The target is a NUDIX hydrolase from Streptomyces, a member of an enzyme family that typically cleaves nucleoside diphosphates linked to other groups. The sequence may be one domain of the protein.

Target sequence: MSPALQRPVVCILAVRPHGAEGAKVLLQQRTKAKDDTPYNGYLELPQGKVNRNESLTQAAHRELAEETGLTIRRFLVGGEQTYRSVAETSVLATSQPFVCVSDPLQNHIGLCVVVEVSGNLLVTKEASGHRWYSPGELEAVIAMNRLFPLNVPMVRRFLDTSPETEDTWRS

The binder is a nanobody, a single antibody domain that meets its target mainly through three loops, CDR1 to CDR3. Residues in both chains are numbered sequentially.

Starting binder: QVQLVESGGGLVQAGGSLRLSCAASGIELYQSTTAWYRQDPGKQRALVARINVIFLVKYDDSVKGRFTISRDNAKNTVHLQMNSLKPEDTAVYYCNARSLQTGVEYWGQGTQVTVSS

Computed backbone of the complex, before any changes:
């Protein structure tokens, strides 16, 4: 058997402003299946594999549309920062993801981006149970162990990101 | 040239509401942490509310439940909805933005809010 390689997965933290609570985050339900997955019915961020011939941000656009019908309006974090052709054999795009989470037992490398979106949720073949969660609801989902494990550090970082951590920029 | 221009201040009776607006030019607010500060005569500016790039918010305890900060990235504006106003809310309110790209901090000229008994 060929060795298992870690698979890059773009994980999309779609945020929406919501009154005094600040931002809500989009979660979806992992598809119920007849198979053996222990995470059937867990909540997750919209996410999917980064295909060959696409950048992280291109994968984010594609996966969000496929799973939710939404369009990325802006990358708040993790957008493409530089792009250059350096040779006929290479085209480079750089991104600074919000967080990178490795799960070596499941062979995933999760690359989280934070996006503002537009459009309306659509029923799709790829995912169901879409709902916008407040920070308090997100805390509860994590505490009840109902969030897909790869996404826990991503949502935890979102919840723990203080507006005051950005006060360290003084020049 | 970066400019932040506040509007929406004025005189209002206690219990009333105001909505402050701050329009930005020369800077993209979707890549900025934005905030409202207040200044009382003879005192330093104090944070009232802050909203960061990913829409997480912090409020001074004295305004929680009464004030709401929001940012409209499409219109490049930040707002402060001020409800249930008290005479103690009387101050000059300043819009603030800090660019995540450059780290530079910008201030508006301020707008007066006066809450009468």
């Amino acid at each position: 058997m060929s060795p298992a390689l870690q698979r890059p997965v773009v994980c999309i933290l779609a945020v929406r402003p919501h009154g005094a609570e600040g931002a809500k985050v989009l979660l979806q339900q992992r598809t119920k299946a007849k198979d053996d997955t222990p995470y059937n019915g867990y909540l997750e961020l919209p996410q999917g594999k980064v295909n060959r011939n696409e950048s992280l941000t291109q994968a984010a656009h594609r996966e969000l549309a496929e799973e939710t019908g939404l369009t990325i309006r802006r990358f708040l974090v993790g957008g493409e920062q530089t792009y250059r052709s350096v040779a006929e054999t290479s085209v480079l795009a750089t991104s600074q993801p919000f967080v990178c989470v490795s799960d070596p037992l499941q062979n995933h490398i999760g690359l989280c981006v934070v996006v503002e979106v537009s459009g309306n949720l659509l029923v799709t073949k790829e995912a169901s149970g879409h709902r916008w969660y407040s920070p308090g609801e997100l805390e509860a989902v994590i505490a009840m162990n109902r969030l897909f494990p790869l996404n826990v550090p991503m949502v935890r970082r979102f919840l723990d990101t203080s507006p005051e951590t950005e006060d360290t920029w003084r020049s | 040239q970066v400019q932040l221009v506040e509007s929406g201040g004025g005189l209002v009776q206690a219990g009333g509401s105001l909505r402050l607006s701050c329009a930005a030019s020369g800077i993209e607010l979707y890549q900025s942490t934005t905030a409202w500060y207040r200044q009382d005569p003879g005192k330093q500016r104090a944070l009232v509310a802050r909203i960061n790039v990913i829409f997480l918010v912090k409020y001074d305890d004295s305004v929680k439940g009464r004030f709401t900060i929001s940012r409209d990235n499409a219109k490049n504006t930040v707002h402060l909805q001020m409800n249930s106003l008290k005479p103690e809310d009387t101050a000059v309110y300043y819009c603030n933005a800090r660019s995540l790209q450059t780290g530079v901090e910008y201030w508006g000229q301020g707008t007066q809010v006066t809450v009468s008994s």

The site on the target is mixed. Strand residues such as Val15, Leu76, Phe98 and Val114, with Phe158 from a helix, offer a greasy surface. Arg73 and Arg74 add positive charge, while a nearby loop carries Pro163 and the acidic Glu164, Glu166 and Asp167. All structures and binding effects here are computed estimates, and only experiments could confirm them.

Problem: The starting binder is the first current lead. What happens with two edits, Thr33 to Pro in CDR1 and Ile54 to Phe in CDR2?

Solution: Predicted binding is stronger, so both edits are carried forward. Ile54 already touches the target's Phe98, Val114, Phe158 and Thr161; Phe54 keeps these and adds Leu76, Val77 and Trp169. Position 33 only grazes Glu166 either way. The larger aromatic ring probably suits this greasy surface, though the pair is not separated.

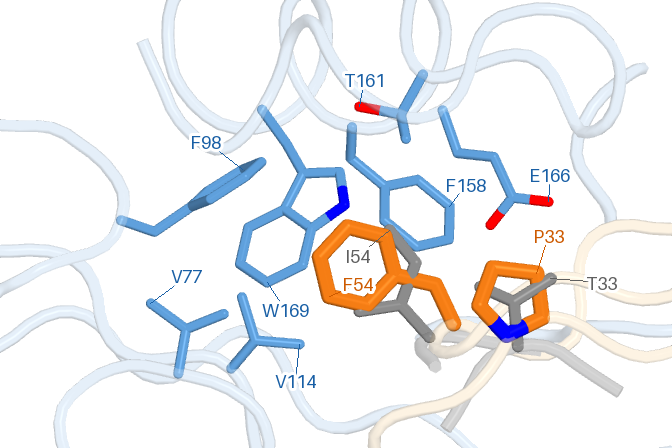
Close-up of Ile54 to Phe and Thr33 to Pro near target residues Phe98, Val114, Phe158 and Trp169, with old side chains gray, new ones orange and the target's blue. Each close-up shows one of several predicted models, with close polar atoms joined by dashes; a bond that most other predictions lack is treated as absent in the text.

Problem: Leu56 sits in CDR2, two residues after the new Phe. What does a single edit, Leu56 to Glu, do?

Solution: This design is expected to be a weaker binder, and the current lead stays. Leu56 nestles among the target's Ala23, Pro135, Phe158, Thr161 and Pro163. In the edited model the binder sits differently, and Glu56 meets Pro17 instead. A likely reason is that a charged side chain is a poor replacement for leucine in largely greasy surroundings.

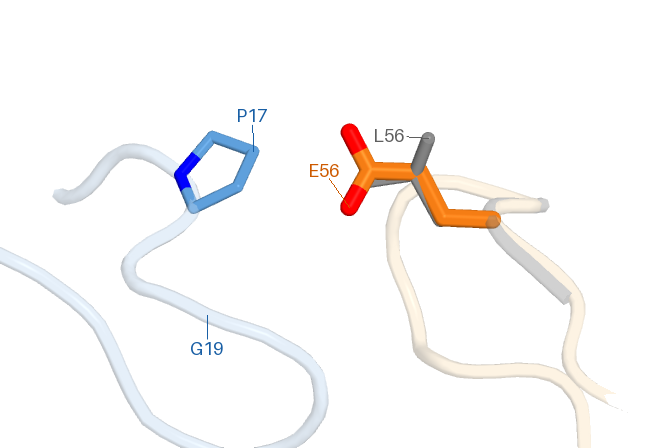
Close-up of Leu56 to Glu, the old binder laid onto the new pose, with target residues Pro17 and Gly19.

Problem: Four edits now arrive together: Tyr30 to Ser in CDR1, Phe54 to Leu and Lys58 to Asp in CDR2, and Leu100 to Ile in CDR3. Do they help?

Solution: They are predicted to weaken binding, and none is kept. Ser30 makes only slight contact with the target's Arg74 and Leu76, where Tyr30 rests against Arg74. Leu54 no longer reaches Leu76 or Val77, and Ile100 loses Trp169. Asp58 gives up a salt bridge with Glu164, plausibly because like charges repel, although the binder's Arg50 now pairs with that residue. The blame cannot be divided among the four.

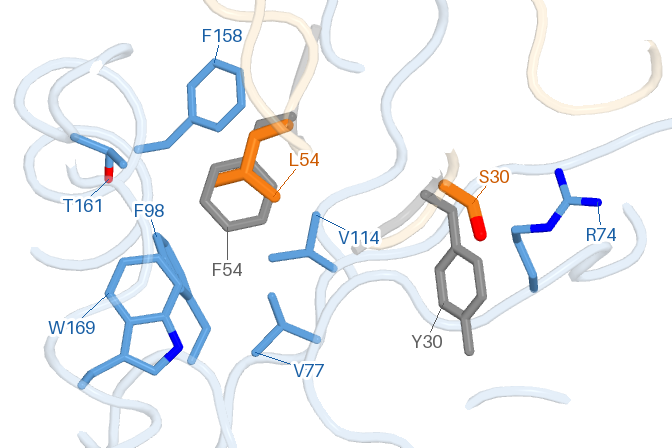
Close-up of Phe54 to Leu and Tyr30 to Ser, with target residues Arg74, Val77, Phe98, Phe158 and Trp169.

Problem: Consider position 30 alone. What if Tyr30 becomes Arg?

Solution: This edit is expected to reduce affinity severely, so tyrosine remains. Tyr30 lies against the target's Arg74, but with Arg30 the model finds no reliable placement for the binder. Putting one positive charge beside another may be the trouble.

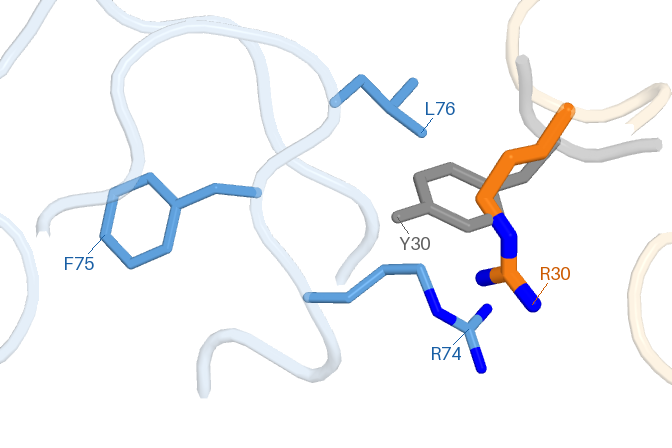
Close-up of Tyr30 to Arg, with target residues Arg74, Phe75 and Leu76.

Problem: Next come two CDR2 edits, Asn52 to Arg and Val57 to Ile. Does the current lead gain from them?

Solution: Predicted binding is far weaker, and the lead is unchanged. Asn52 hydrogen-bonds through its side chain to the backbone of the target's Thr161 and touches Pro163 and Glu166; Val57 rests on Gly22. The edited binder has no dependable modelled position. Arginine is much bulkier than asparagine and may not fit, but this design cannot say which edit matters more.

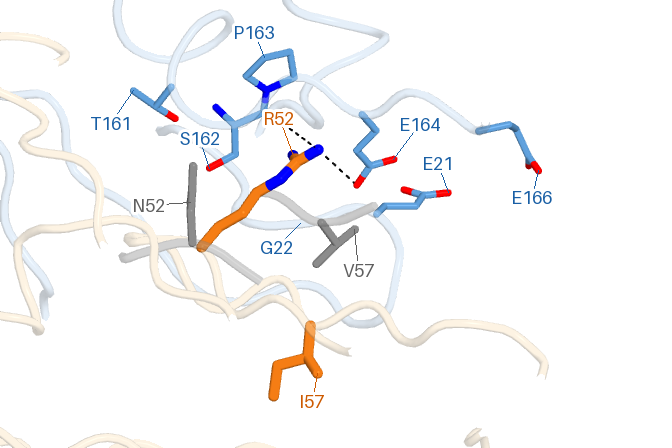
Close-up of Asn52 to Arg and Val57 to Ile, with target residues Gly22, Thr161, Pro163 and Glu166.

Problem: What does position 52 do by itself, with the single edit Asn52 to Lys?

Solution: It is expected to be a much weaker binder, and Asn52 stays. Again the model cannot place the binder with confidence, so this one edit is enough to upset the prediction. Acidic Glu166 is close by, yet a positive charge brings no visible benefit; the longer side chain may simply not fit where the compact asparagine does.

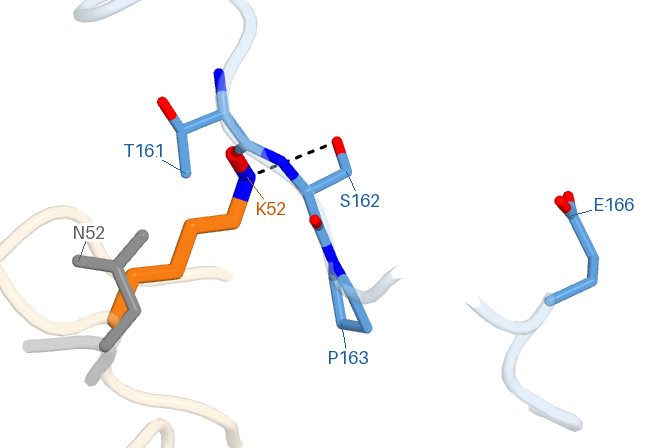
Close-up of Asn52 to Lys, with target residues Thr161, Ser162, Pro163 and Glu166.

Problem: And position 57 by itself, with Val57 to Leu?

Solution: This edit is predicted to strengthen binding, and Leu57 joins the current lead. Both side chains rest on the target's Gly22, so the listed contacts do not explain the gain. Leucine's slightly larger greasy surface may cover that spot better.

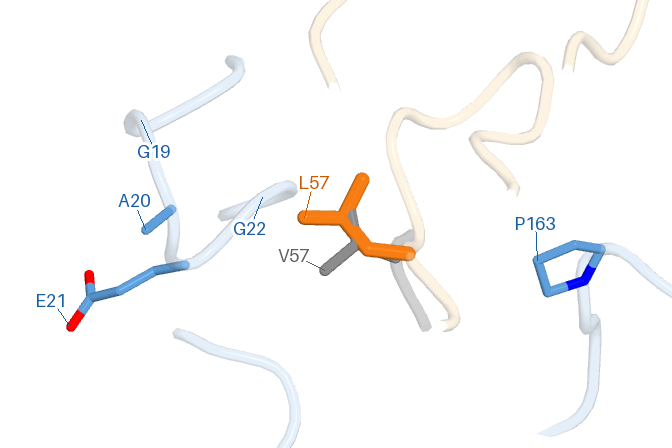
Close-up of Val57 to Leu, with target residues Gly19, Ala20, Gly22 and Pro163.

Problem: Two CDR2 edits are tried on this lead: Phe54 to Thr, and Leu57 back to Val. What follows?

Solution: Predicted binding is much weaker, and both are dropped. Thr54 keeps only Val114 and Phe158 of the seven target residues that Phe54 touches, while Val57 still meets Gly22. The small, partly polar threonine probably leaves much of the greasy surface uncovered, though the reversal at 57 may also contribute.

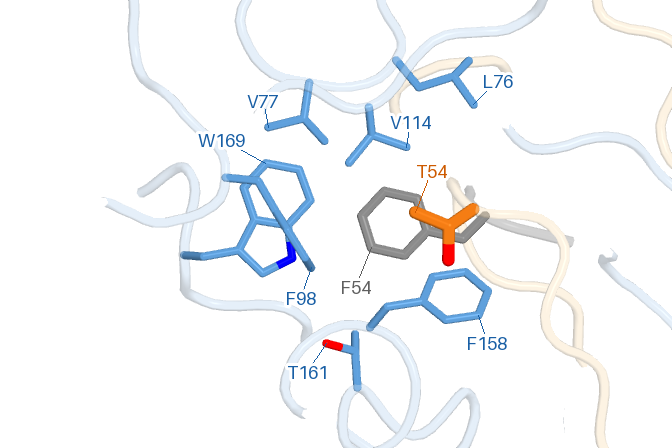
Close-up of Phe54 to Thr, with target residues Leu76, Phe98, Val114, Phe158 and Trp169.

Problem: Now Tyr30 to Ser, Val53 to Arg, Phe54 to Leu and Leu100 to Ile are combined across the three loops. Is the sum favorable?

Solution: It is expected to be a weaker binder than the current lead, which stands. Arg53 does gain a salt bridge with the target's Glu166, and its backbone hydrogen-bonds to the same residue. Against that, Ser30 hardly meets Arg74, Leu54 loses Leu76, Val77 and Trp169, and Ile100 loses Arg170. One new charge pair apparently does not offset the other changes.

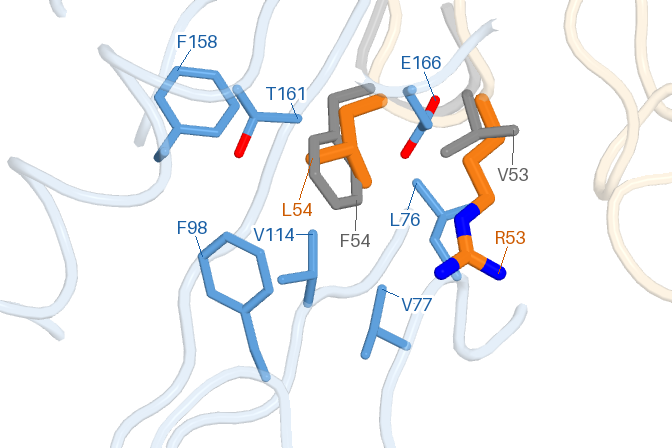
Close-up of Phe54 to Leu and Val53 to Arg, with target residues Leu76, Val77, Phe98, Phe158 and Glu166.

Problem: What of Tyr30 to Leu, Asn52 to Val, Val53 to Ile and Arg98 to Trp together?

Solution: This set is expected to reduce affinity drastically, and nothing is carried over. The model offers no trustworthy placement. Valine cannot hydrogen-bond through its side chain as asparagine can, and tryptophan cannot keep Arg98's salt bridge with the target's Asp167. Either loss could matter, but the edits are not separated.

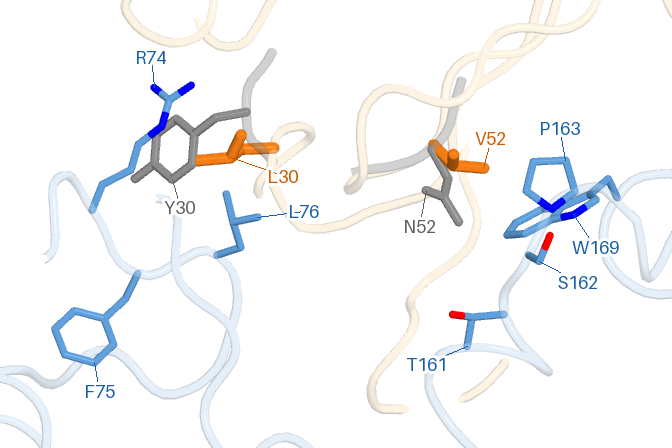
Close-up of Asn52 to Val and Tyr30 to Leu, with target residues Arg74, Leu76, Thr161 and Pro163.

Problem: Another four edits: Pro33 back to Thr, Arg50 to Lys, Val53 to Arg, and Ser99 to Pro in CDR3. How does this design fare?

Solution: Predicted binding is stronger, and all four edits enter the current lead. Lys50 stays against the target's Pro163 and forms a salt bridge with Asp167, while Arg53 forms one with Glu166. Opposite charges meeting on this acidic loop may well help. Thr33 makes only light contact, and position 99 has no steady contact before or after, so the credit remains shared.

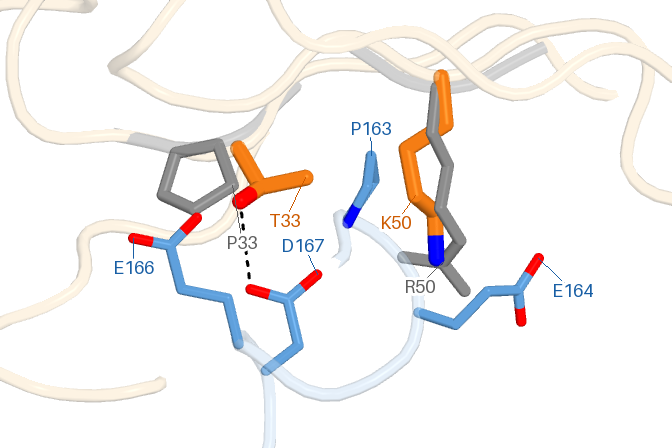
Close-up of Arg50 to Lys and Pro33 to Thr, with target residues Pro163, Glu164, Glu166 and Asp167.

Problem: Can an aromatic ring replace leucine in CDR2? The edits are Leu56 to Tyr and, in CDR3, Gly103 to Ile.

Solution: The pair is predicted to weaken binding greatly, and Leu56 and Gly103 remain. Curiously, Tyr56 touches more of the target, including Leu159, Thr161 and Ser162, and hydrogen-bonds to the backbone of Phe158, though it loses Ala23. Position 103 has no steady contact either way. The contacts do not account for the result.

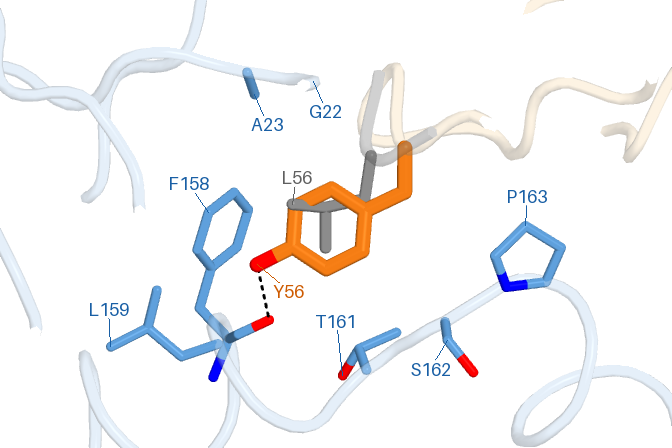
Close-up of Leu56 to Tyr, with target residues Ala23, Phe158, Leu159, Thr161 and Pro163.

Problem: What if Thr33 becomes Val, Arg53 becomes Asn, Phe54 becomes Tyr and Phe55 becomes Met?

Solution: Affinity is expected to fall sharply, so the lead holds. No reliable pose emerges. The set removes Arg53's charge, and with it the salt bridge to the target's Glu166. It also alters both neighboring phenylalanines: Phe54 on the greasy surface, and Phe55 against Val15, Pro17, Ala23 and Glu116. Which change does the harm is unknown.

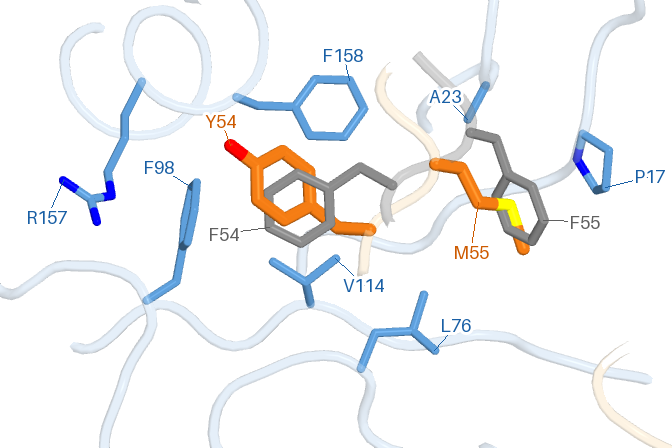
Close-up of Phe54 to Tyr and Phe55 to Met, with target residues Pro17, Ala23, Leu76, Phe98 and Phe158.

Problem: Four CDR2 edits come next: Phe54 to His, Leu56 to Pro, Leu57 to Ile and Tyr59 to His. Does the loop tolerate them?

Solution: This is expected to be a far weaker binder, and the lead is kept. The model again fails to settle on a position. Histidine is more polar than phenylalanine and probably suits the greasy patch less well, but three other edits accompany it.

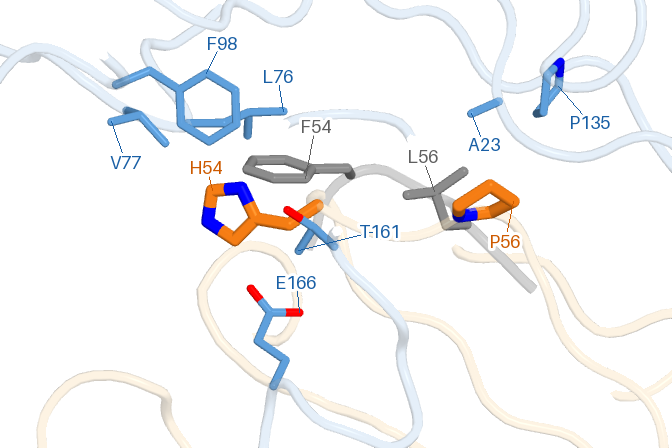
Close-up of Phe54 to His and Leu56 to Pro, the variant laid onto the earlier design's pose, with target residues Ala23, Leu76, Phe98 and Pro135.

Problem: Glutamine is asparagine with one more carbon in its side chain. What does Asn52 to Gln do?

Solution: Predicted binding is much weaker, and asparagine stays. Asn52 hydrogen-bonds to the backbone of the target's Thr161 and to Glu166, and touches Pro163. Gln52 retains contact with Glu166 alone. The amide group is the same, so the extra length is the likely problem.

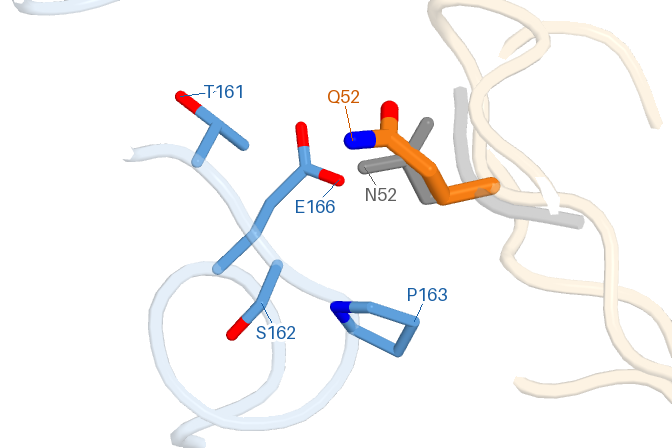
Close-up of Asn52 to Gln, with target residues Thr161, Ser162, Pro163 and Glu166.

The best design overall is therefore the one that brought in Lys50, Arg53 and Pro99 and restored Thr33, on top of the earlier Phe54 and Leu57. It is predicted to bind far more strongly than the starting binder.

Final binder: QVQLVESGGGLVQAGGSLRLSCAASGIELYQSTTAWYRQDPGKQRALVAKINRFFLLKYDDSVKGRFTISRDNAKNTVHLQMNSLKPEDTAVYYCNARPLQTGVEYWGQGTQVTVSS

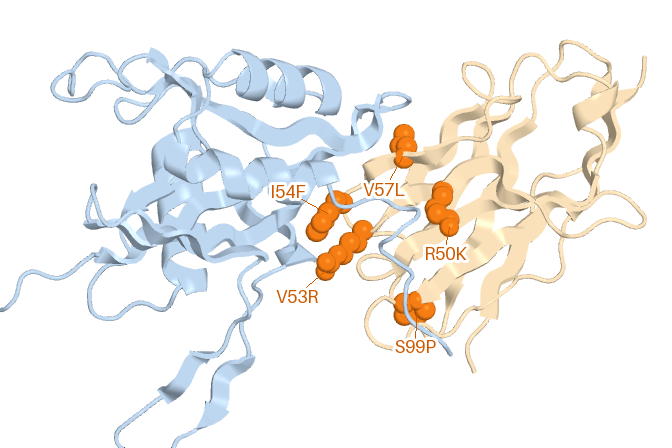
The whole final complex, target pale blue and binder pale orange, with side chains that differ from the start shown as orange spheres.

What does this target want from a binder? The predictions favor a CDR2 that carries most of the interface. At position 54 they favor a large, purely greasy ring, Phe, against Leu76, Val77, Phe98, Val114 and Phe158; designs with Leu, Thr, Tyr or His there all fare worse, though always alongside other edits. Phe55 beside it is best left alone, on thinner evidence. Position 56 favors Leu: Glu fails by itself, and Tyr and Pro fail in company. Position 57 favors Leu over Val by a single-edit comparison, for reasons the contacts leave open.

Position 52 asks for Asn specifically, since Lys and Gln each fail alone. Position 30 favors Tyr beside Arg74, and Arg is the clearest thing to avoid there. Facing the acidic loop, positive side chains look suitable at positions 50, 53 and 58, but their separate contributions are untested, and Arg53 also appears in a losing combination. The predictions favor adding charge at that edge while keeping the greasy center and Asn52 intact.